Interviewer: The target is a NUDIX hydrolase: MRVEPRRAASLPAGLRRRPYCGKVPVPTPAPPEGRPPVRPTLRRVDETSAGGLVLDRLGPTARGALIGRMDRRGRLLWSLPKGHVEKGEAEPETAVREVAEETGIRGTVVGKLGAIDFWFVADGRRVHKTVHHYLLVADDPVHGLELSDADVEVSEVAWVPLAELAGRLAYADERRLLERVPALLAETA

The starting minibinder is: MELIETEYEGYRYYKAKDKNGLEWQIWIKEDTGLVLILDDDGRYYRFEAKNKDALDLAYEIIQ

In silico complex, binder last:
């Protein structure tokens, strides 16, 4: 996909590329073919993150900011920004912070889109991750998105028209969050 | 989805590829209804198929 970034005053290279919990989860290798992936005896750990979709404006012609990350197989996967909830931080605060860190766009929370959860294995533990997603609107008239200048694994940040978001998002659970967007937009009109 | 023959631990095993090139494994434990759905990037989903068909639930995750 090609989306022309809006021109803006850029911030210096070195805005933080966030791992999921302040430590990049090492992706668990795919299990060998022909065997189930997770031993039931692994210790369970729970993690909480927050993030969301920032819109450049309210209304049906809005665009949302998505991040594109290269996975370990060289696929560009589009997703919503998110990150770990820090000690003493409320989930909506985390969403605002993480969206700003990953897209360069500071926004204000409009409402909650929902939560998704999934599992992965890291450091010999079963991690159950819950991500609370919020709808945000940009605080200022829209400026250019900010992209990391040196890390080939973080390839793009893009404004994507609202109608195109579902086709761009890699994971179905994030796509389903978009179902709440029309109701939240109507509530703020 | 493609059913893959396996005799491992009472599971049925399927493979699928989605529209973004992610490769998925679906494991269903026959005696309990446990469903494990994994992509090839390390994320997985775990649930029991109680009153719904396990493959229908997997399709909802993968789409």
């Amino acid at each position: 996909m090609r989306v022309e970034p809006r021109r803006a005053a850029s911030l210096p290279a070195g805005l933080r590329r966030r791992p999921y919990c302040g430590k990049v989860p090492v992706p668990t290798p795919a299990p060998p073919e022909g065997r189930p992936p997770v031993r039931p005896t692994l210790r369970r750990v729970d993690e909480t993150s927050a993030g969301g979709l920032v819109l450049d404006r309210l209304g049906p012609t809005a665009r949302g900011a998505l991040i594109g990350r290269m996975d370990r197989r060289g696929r560009l996967l589009w997703s919503l920004p998110k990150g770990h909830v820090e000690k003493g931080e409320a989930e909506p605060e985390t969403a605002v912070r993480e969206v700003a860190e990953e897209t360069g766009i500071r926004g204000t929370v409009v409402g909650k889109l929902g939560a998704i959860d999934f599992w992965f294995v890291a450091d010999g533990r079963r991690v159950h991750k819950t991500v609370h997603h919020y709808l945000l609107v940009a605080d200022d008239p829209v400026h250019g998105l900010e992209l990391s200048d040196a890390d080939v694994e973080v390839s793009e940040v893009a404004w994507v028209p609202l109608a195109e978001l579902a086709g761009r998002l890699a994971y179905a659970d994030e796509r389903r969050l978009l179902e709440r967007v029309p109701a939240l937009l109507a509530e703020t009109a | 989805m493609e059913l893959i023959e396996t005799e491992y631990e009472g599971y049925r095993y399927y493979k699928a590829k989605d529209k973004n090139g992610l490769e998925w494994q679906i494991w269903i434990k026959e005696d309990t209804g446990l469903v494990l759905i994994l992509d090839d990037d390390g994320r997985y989903y775990r649930f029991e198929a109680k009153n719904k068909d396990a493959l229908d639930l997997a399709y909802e995750i993968i789409q």

Designer: Every structure and effect on binding here is computed, not measured.

Interviewer: Editing the binder from Y to M at position 44 and E to N at position 60 would impair recognition. True?

Designer: True, as predicted. In the starting binder, Y44 pairs its backbone with target W119 and rests against W119 and F120, while the binder's E60 backbone hydrogen-bonds to target R176. The variant cannot be placed reliably, so neither edit can be singled out.

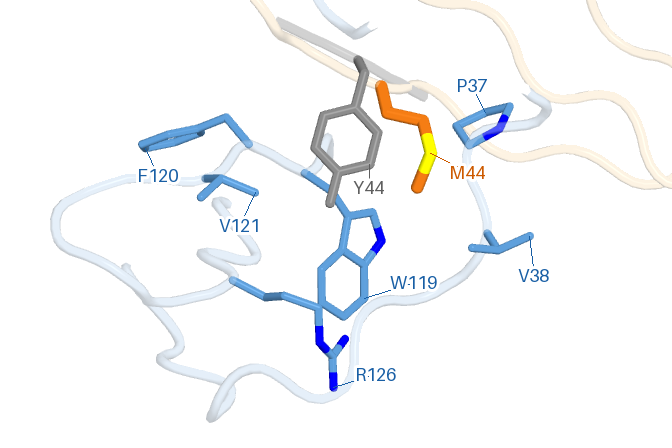
Y to M at position 44, old side chain gray and new orange, with target residues including W119 and F120 in blue. Here and below, any dashes link polar atoms that lie close in one sampled model; the description keeps to bonds found in a majority of the models.

Interviewer: Which way does binding move with K to H at position 15, K to N at 19 and R to I at 43?

Designer: Sharply downward, in the prediction. Binder K15 and R43 form salt bridges with target E33 and D173, and binder K19 hydrogen-bonds to the target's G167 backbone. Losing these may matter, but the variant's placement is too uncertain to tell.

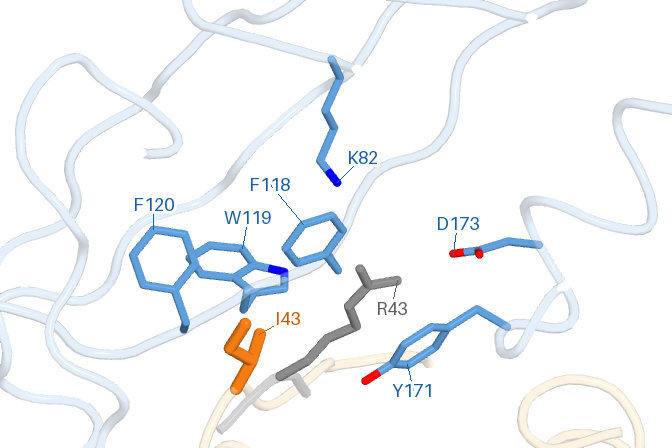
R to I at position 43, overlaid on the earlier pose, near target F118, Y171 and D173.

Interviewer: How does Y to L at position 59 compare with the incumbent, our best design so far?

Designer: It outperforms it in predicted affinity and is carried forward. Neither side chain at this helix position steadily touches the target, and binder L36 loses contact with target P37, so the contacts don't explain the gain.

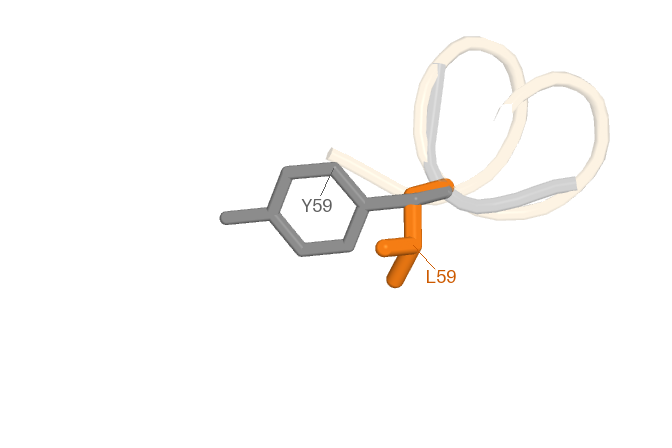
Y to L at position 59, with the old binder overlaid on the new pose and no target residue nearby.

Interviewer: Is A to T at position 16, with D to E at 41, a gain or a loss?

Designer: A predicted gain, and the new incumbent. Position 16 makes no lasting target contact. Binder E41 remains near the like-charged target D71, but now packs against it and forms a salt bridge with target R75, plausibly through its longer reach. Binder Y13 and K19 also gain hydrogen bonds, so the credit cannot be assigned.

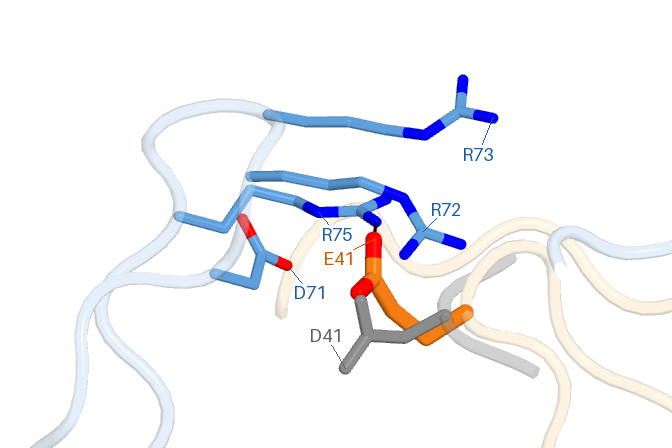
D to E at position 41, beside target D71 and R75.

Interviewer: How do R to D at position 12 and N to M at 20 change affinity?

Designer: They are expected to lower it. Position 12 stays out of steady contact. At position 20, methionine keeps target A170 but trades L77 for R168. Neighbouring binder K19 loses its hydrogen bonds to the target's G167 and L169 backbone, suggesting a disturbed loop.

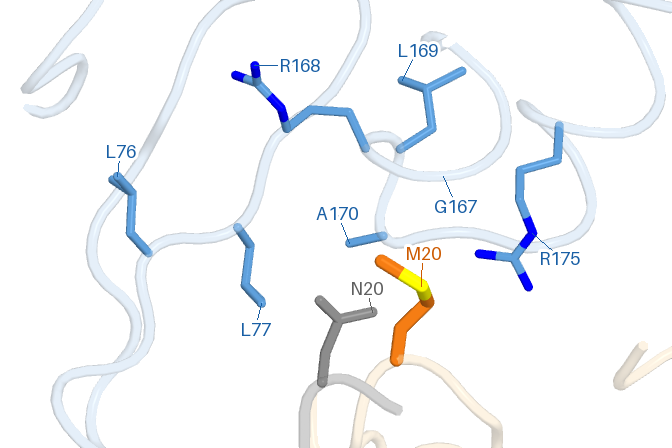
N to M at position 20, near target L77, R168 and A170.

Interviewer: If I skip D to E at position 40, do I miss a better binder?

Designer: No, modelled binding declines. Glutamate keeps the salt bridges to target R73 and R75 but stops packing against R73, and binder E41 loses its own bridge to R75. With charge unchanged, the shorter side chain apparently fits this loop better.

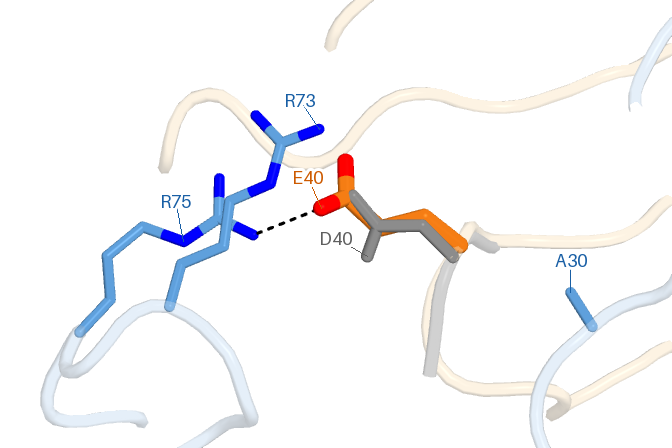
D to E at position 40, with target R73 and R75.

Interviewer: K to E at position 15, D to N at 39 and I to V at 61 would impair recognition. True?

Designer: Not true; predicted recognition improves, and this variant becomes the incumbent. Position 15 gives up its salt bridge to target E33, binder N39 keeps the hydrogen bond to target Y171, and position 61 still only grazes the target. The binder shifts, and its I62 backbone gains a hydrogen bond to target R175. Shedding a charge at position 39 may help, but no edit is isolated.

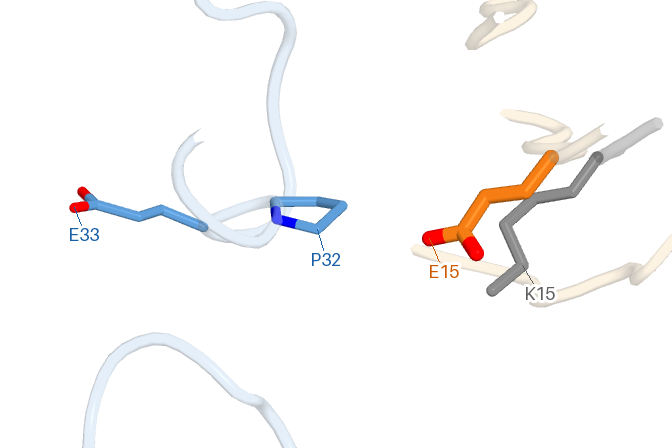
K to E at position 15, near target P32 and E33.

Interviewer: Which direction does binding take with Y to K at position 13?

Designer: The prediction stays about flat, so the incumbent stands. Neither residue holds a target contact in this pose, which probably explains the tolerance.

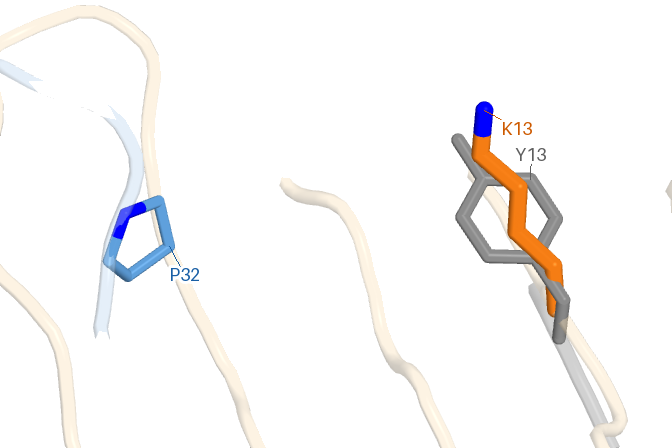
Y to K at position 13, near target P32.

Interviewer: How does E to N at position 15, with L to R at 22, compare with the incumbent?

Designer: Its computed affinity falls short. Binder N15 merely brushes target P29. Binder L22 rests on target L77 and Y171; arginine keeps both and adds target R75 and A170. However, the binder moves, breaking its E23 salt bridge to target R73 and its W27 contact with target P37. Those losses may outweigh the additions.

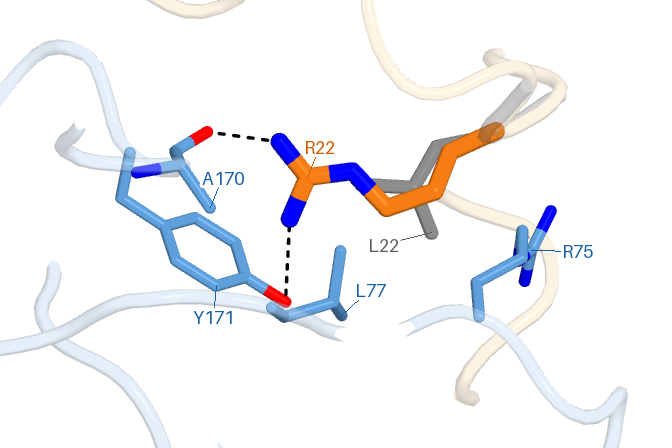
L to R at position 22, old binder overlaid on the new pose, with target R75, L77, A170 and Y171.

Interviewer: Y to R at position 11 and N to P at 39: gain or loss?

Designer: A large predicted loss. Binder Y11 lies against target P36, which arginine hardly reaches. Proline at position 39 loses the hydrogen bond to target Y171 and, lacking a backbone NH, may distort its strand. The pose also changes.

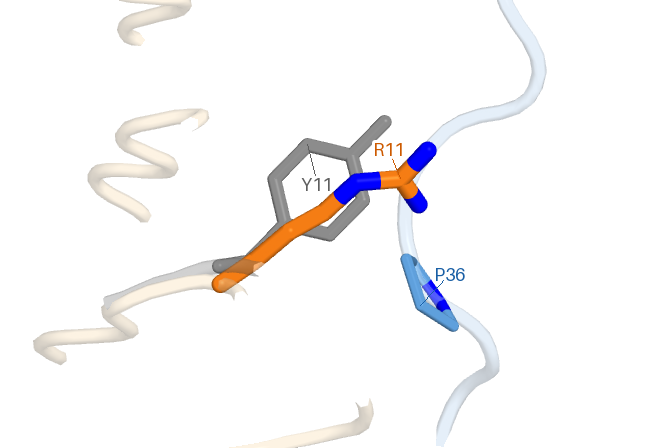
Y to R at position 11, old binder overlaid on the new pose, beside target P36.

Interviewer: What happens to affinity with W to Y at position 24, D to N at 40 and E to K at 41?

Designer: It is predicted to fall steeply. The binder shifts, position 24 leaves target Y171, and position 40 loses its salt bridges to target R73 and R75. Replacing two acids with an amide and a base probably suits this arginine-rich loop poorly, though the smaller ring could contribute too.

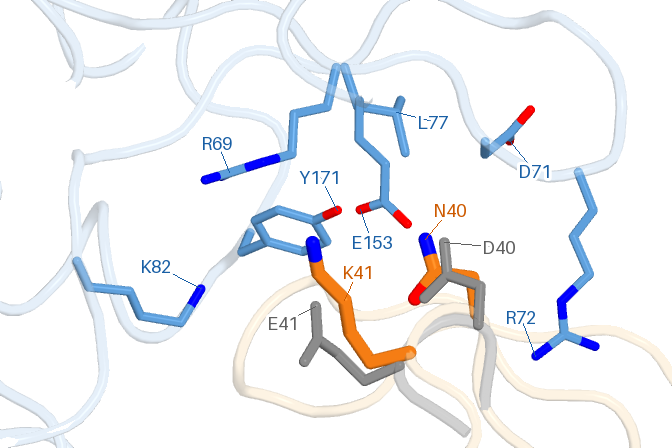
D to N at position 40 and E to K at 41, old binder overlaid on the new pose, near target R69, D71 and R72.

Interviewer: Would dropping L to Y at position 3 mean missing a better binder?

Designer: No, it is modelled to bind about the same, and isn't kept. The pose moves, but this loop position seems peripheral: leucine has no stable contact, and tyrosine only skims target V3.

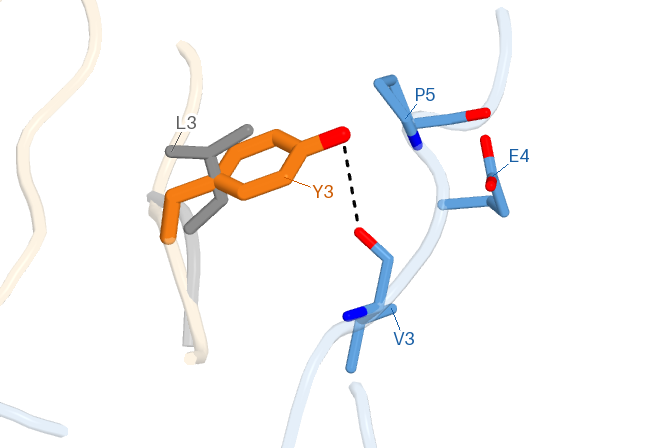
L to Y at position 3, old binder overlaid on the new pose, near target V3.

Interviewer: E to N at position 41 and I to V at 62 would impair recognition. True?

Designer: Not true; predicted recognition holds about steady, and the incumbent stays. Binder N41 replaces a like-charge pairing with a hydrogen bond to target D71, but position 62 loses its backbone hydrogen bond to target R175. The effects may cancel.

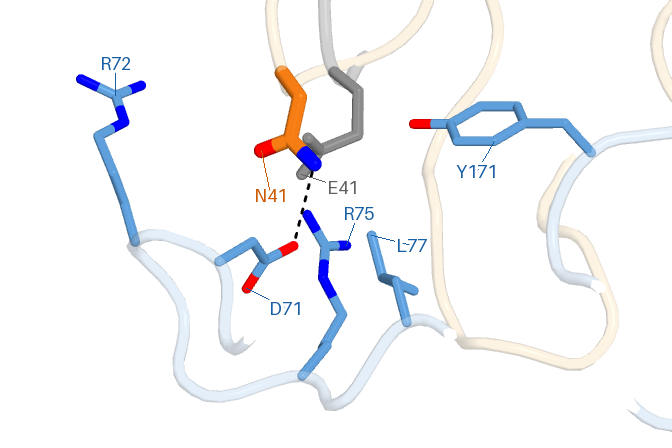
E to N at position 41, near target D71 and R72.

Interviewer: Where does binding go with D to P at position 18, G to W at 21 and R to Y at 46?

Designer: Downward, by the prediction. Binder W21 keeps glycine's backbone hydrogen bond to target R75 and adds packing on target A170, while binder Y46 sits more fully against target W119. But the binder shifts, and its positions 18 and 20 lose touch with A170. Adding proline or replacing glycine might strain this turn.

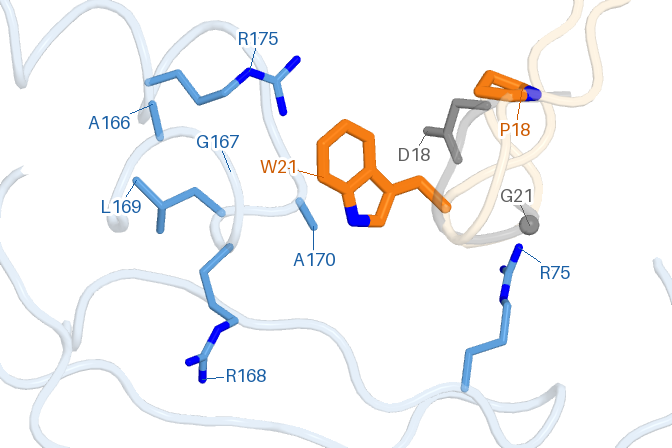
G to W at position 21 and D to P at 18, near target R75 and A170.

Interviewer: How does the variant with Y to F at position 8, G to D at 21 and N to Y at 39 compare?

Designer: Its predicted affinity falls far short. Binder F8 keeps target G34 and adds P31, and binder D21 retains the backbone bond to target R75. Binder Y39 leans on target Y171 instead of hydrogen-bonding, while binder W24 loses that ring as the pose moves. Crowding there is one possible cause.

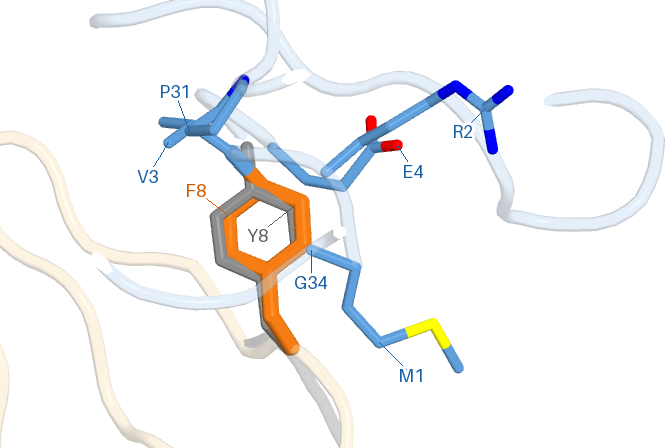
Y to F at position 8, old binder overlaid on the new pose, near target P31 and G34.

Interviewer: Which design is best overall?

Designer: The incumbent, predicted to bind far better than the start. It carries E15, T16, N39, E41, L59 and V61: MELIETEYEGYRYYETKDKNGLEWQIWIKEDTGLVLILNDEGRYYRFEAKNKDALDLALEVIQ

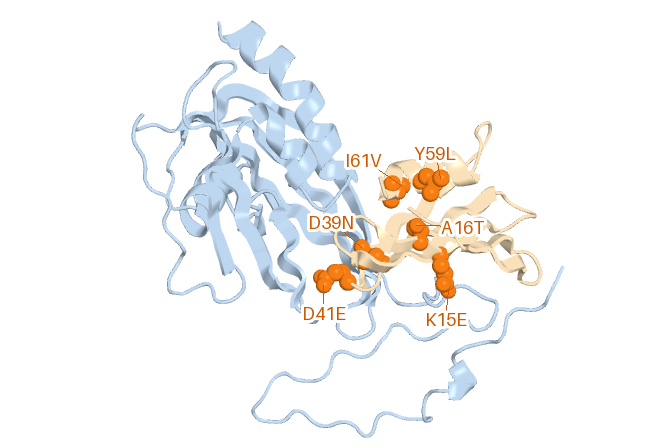
The final complex, target pale blue and binder pale orange, with side chains changed from the start as orange spheres.

Interviewer: What does this target want from a binder?

Designer: The predictions favor aromatic and aliphatic side chains, binder Y8, Y11, W27, L36 and L38, against the target's G34 to P37 loop. Around target Y171, they favor hydrophobic binder L22 and W24 and a small hydrogen-bonding residue at 39. The target's R73 and R75 suit acids, particularly a short aspartate at binder position 40. Binder R43, Y44 and Y45 supply packing, backbone pairing and polar contacts along target F118 to F120 and D173, while the binder's C-terminal backbone meets target R175 and R176.

They disfavor lengthening binder D40. Less certainly, because those edits come in groups, they disfavor removing both acids at 40 and 41, placing proline or tyrosine at 39, remodelling positions 18 to 22, or replacing binder R43 or Y44.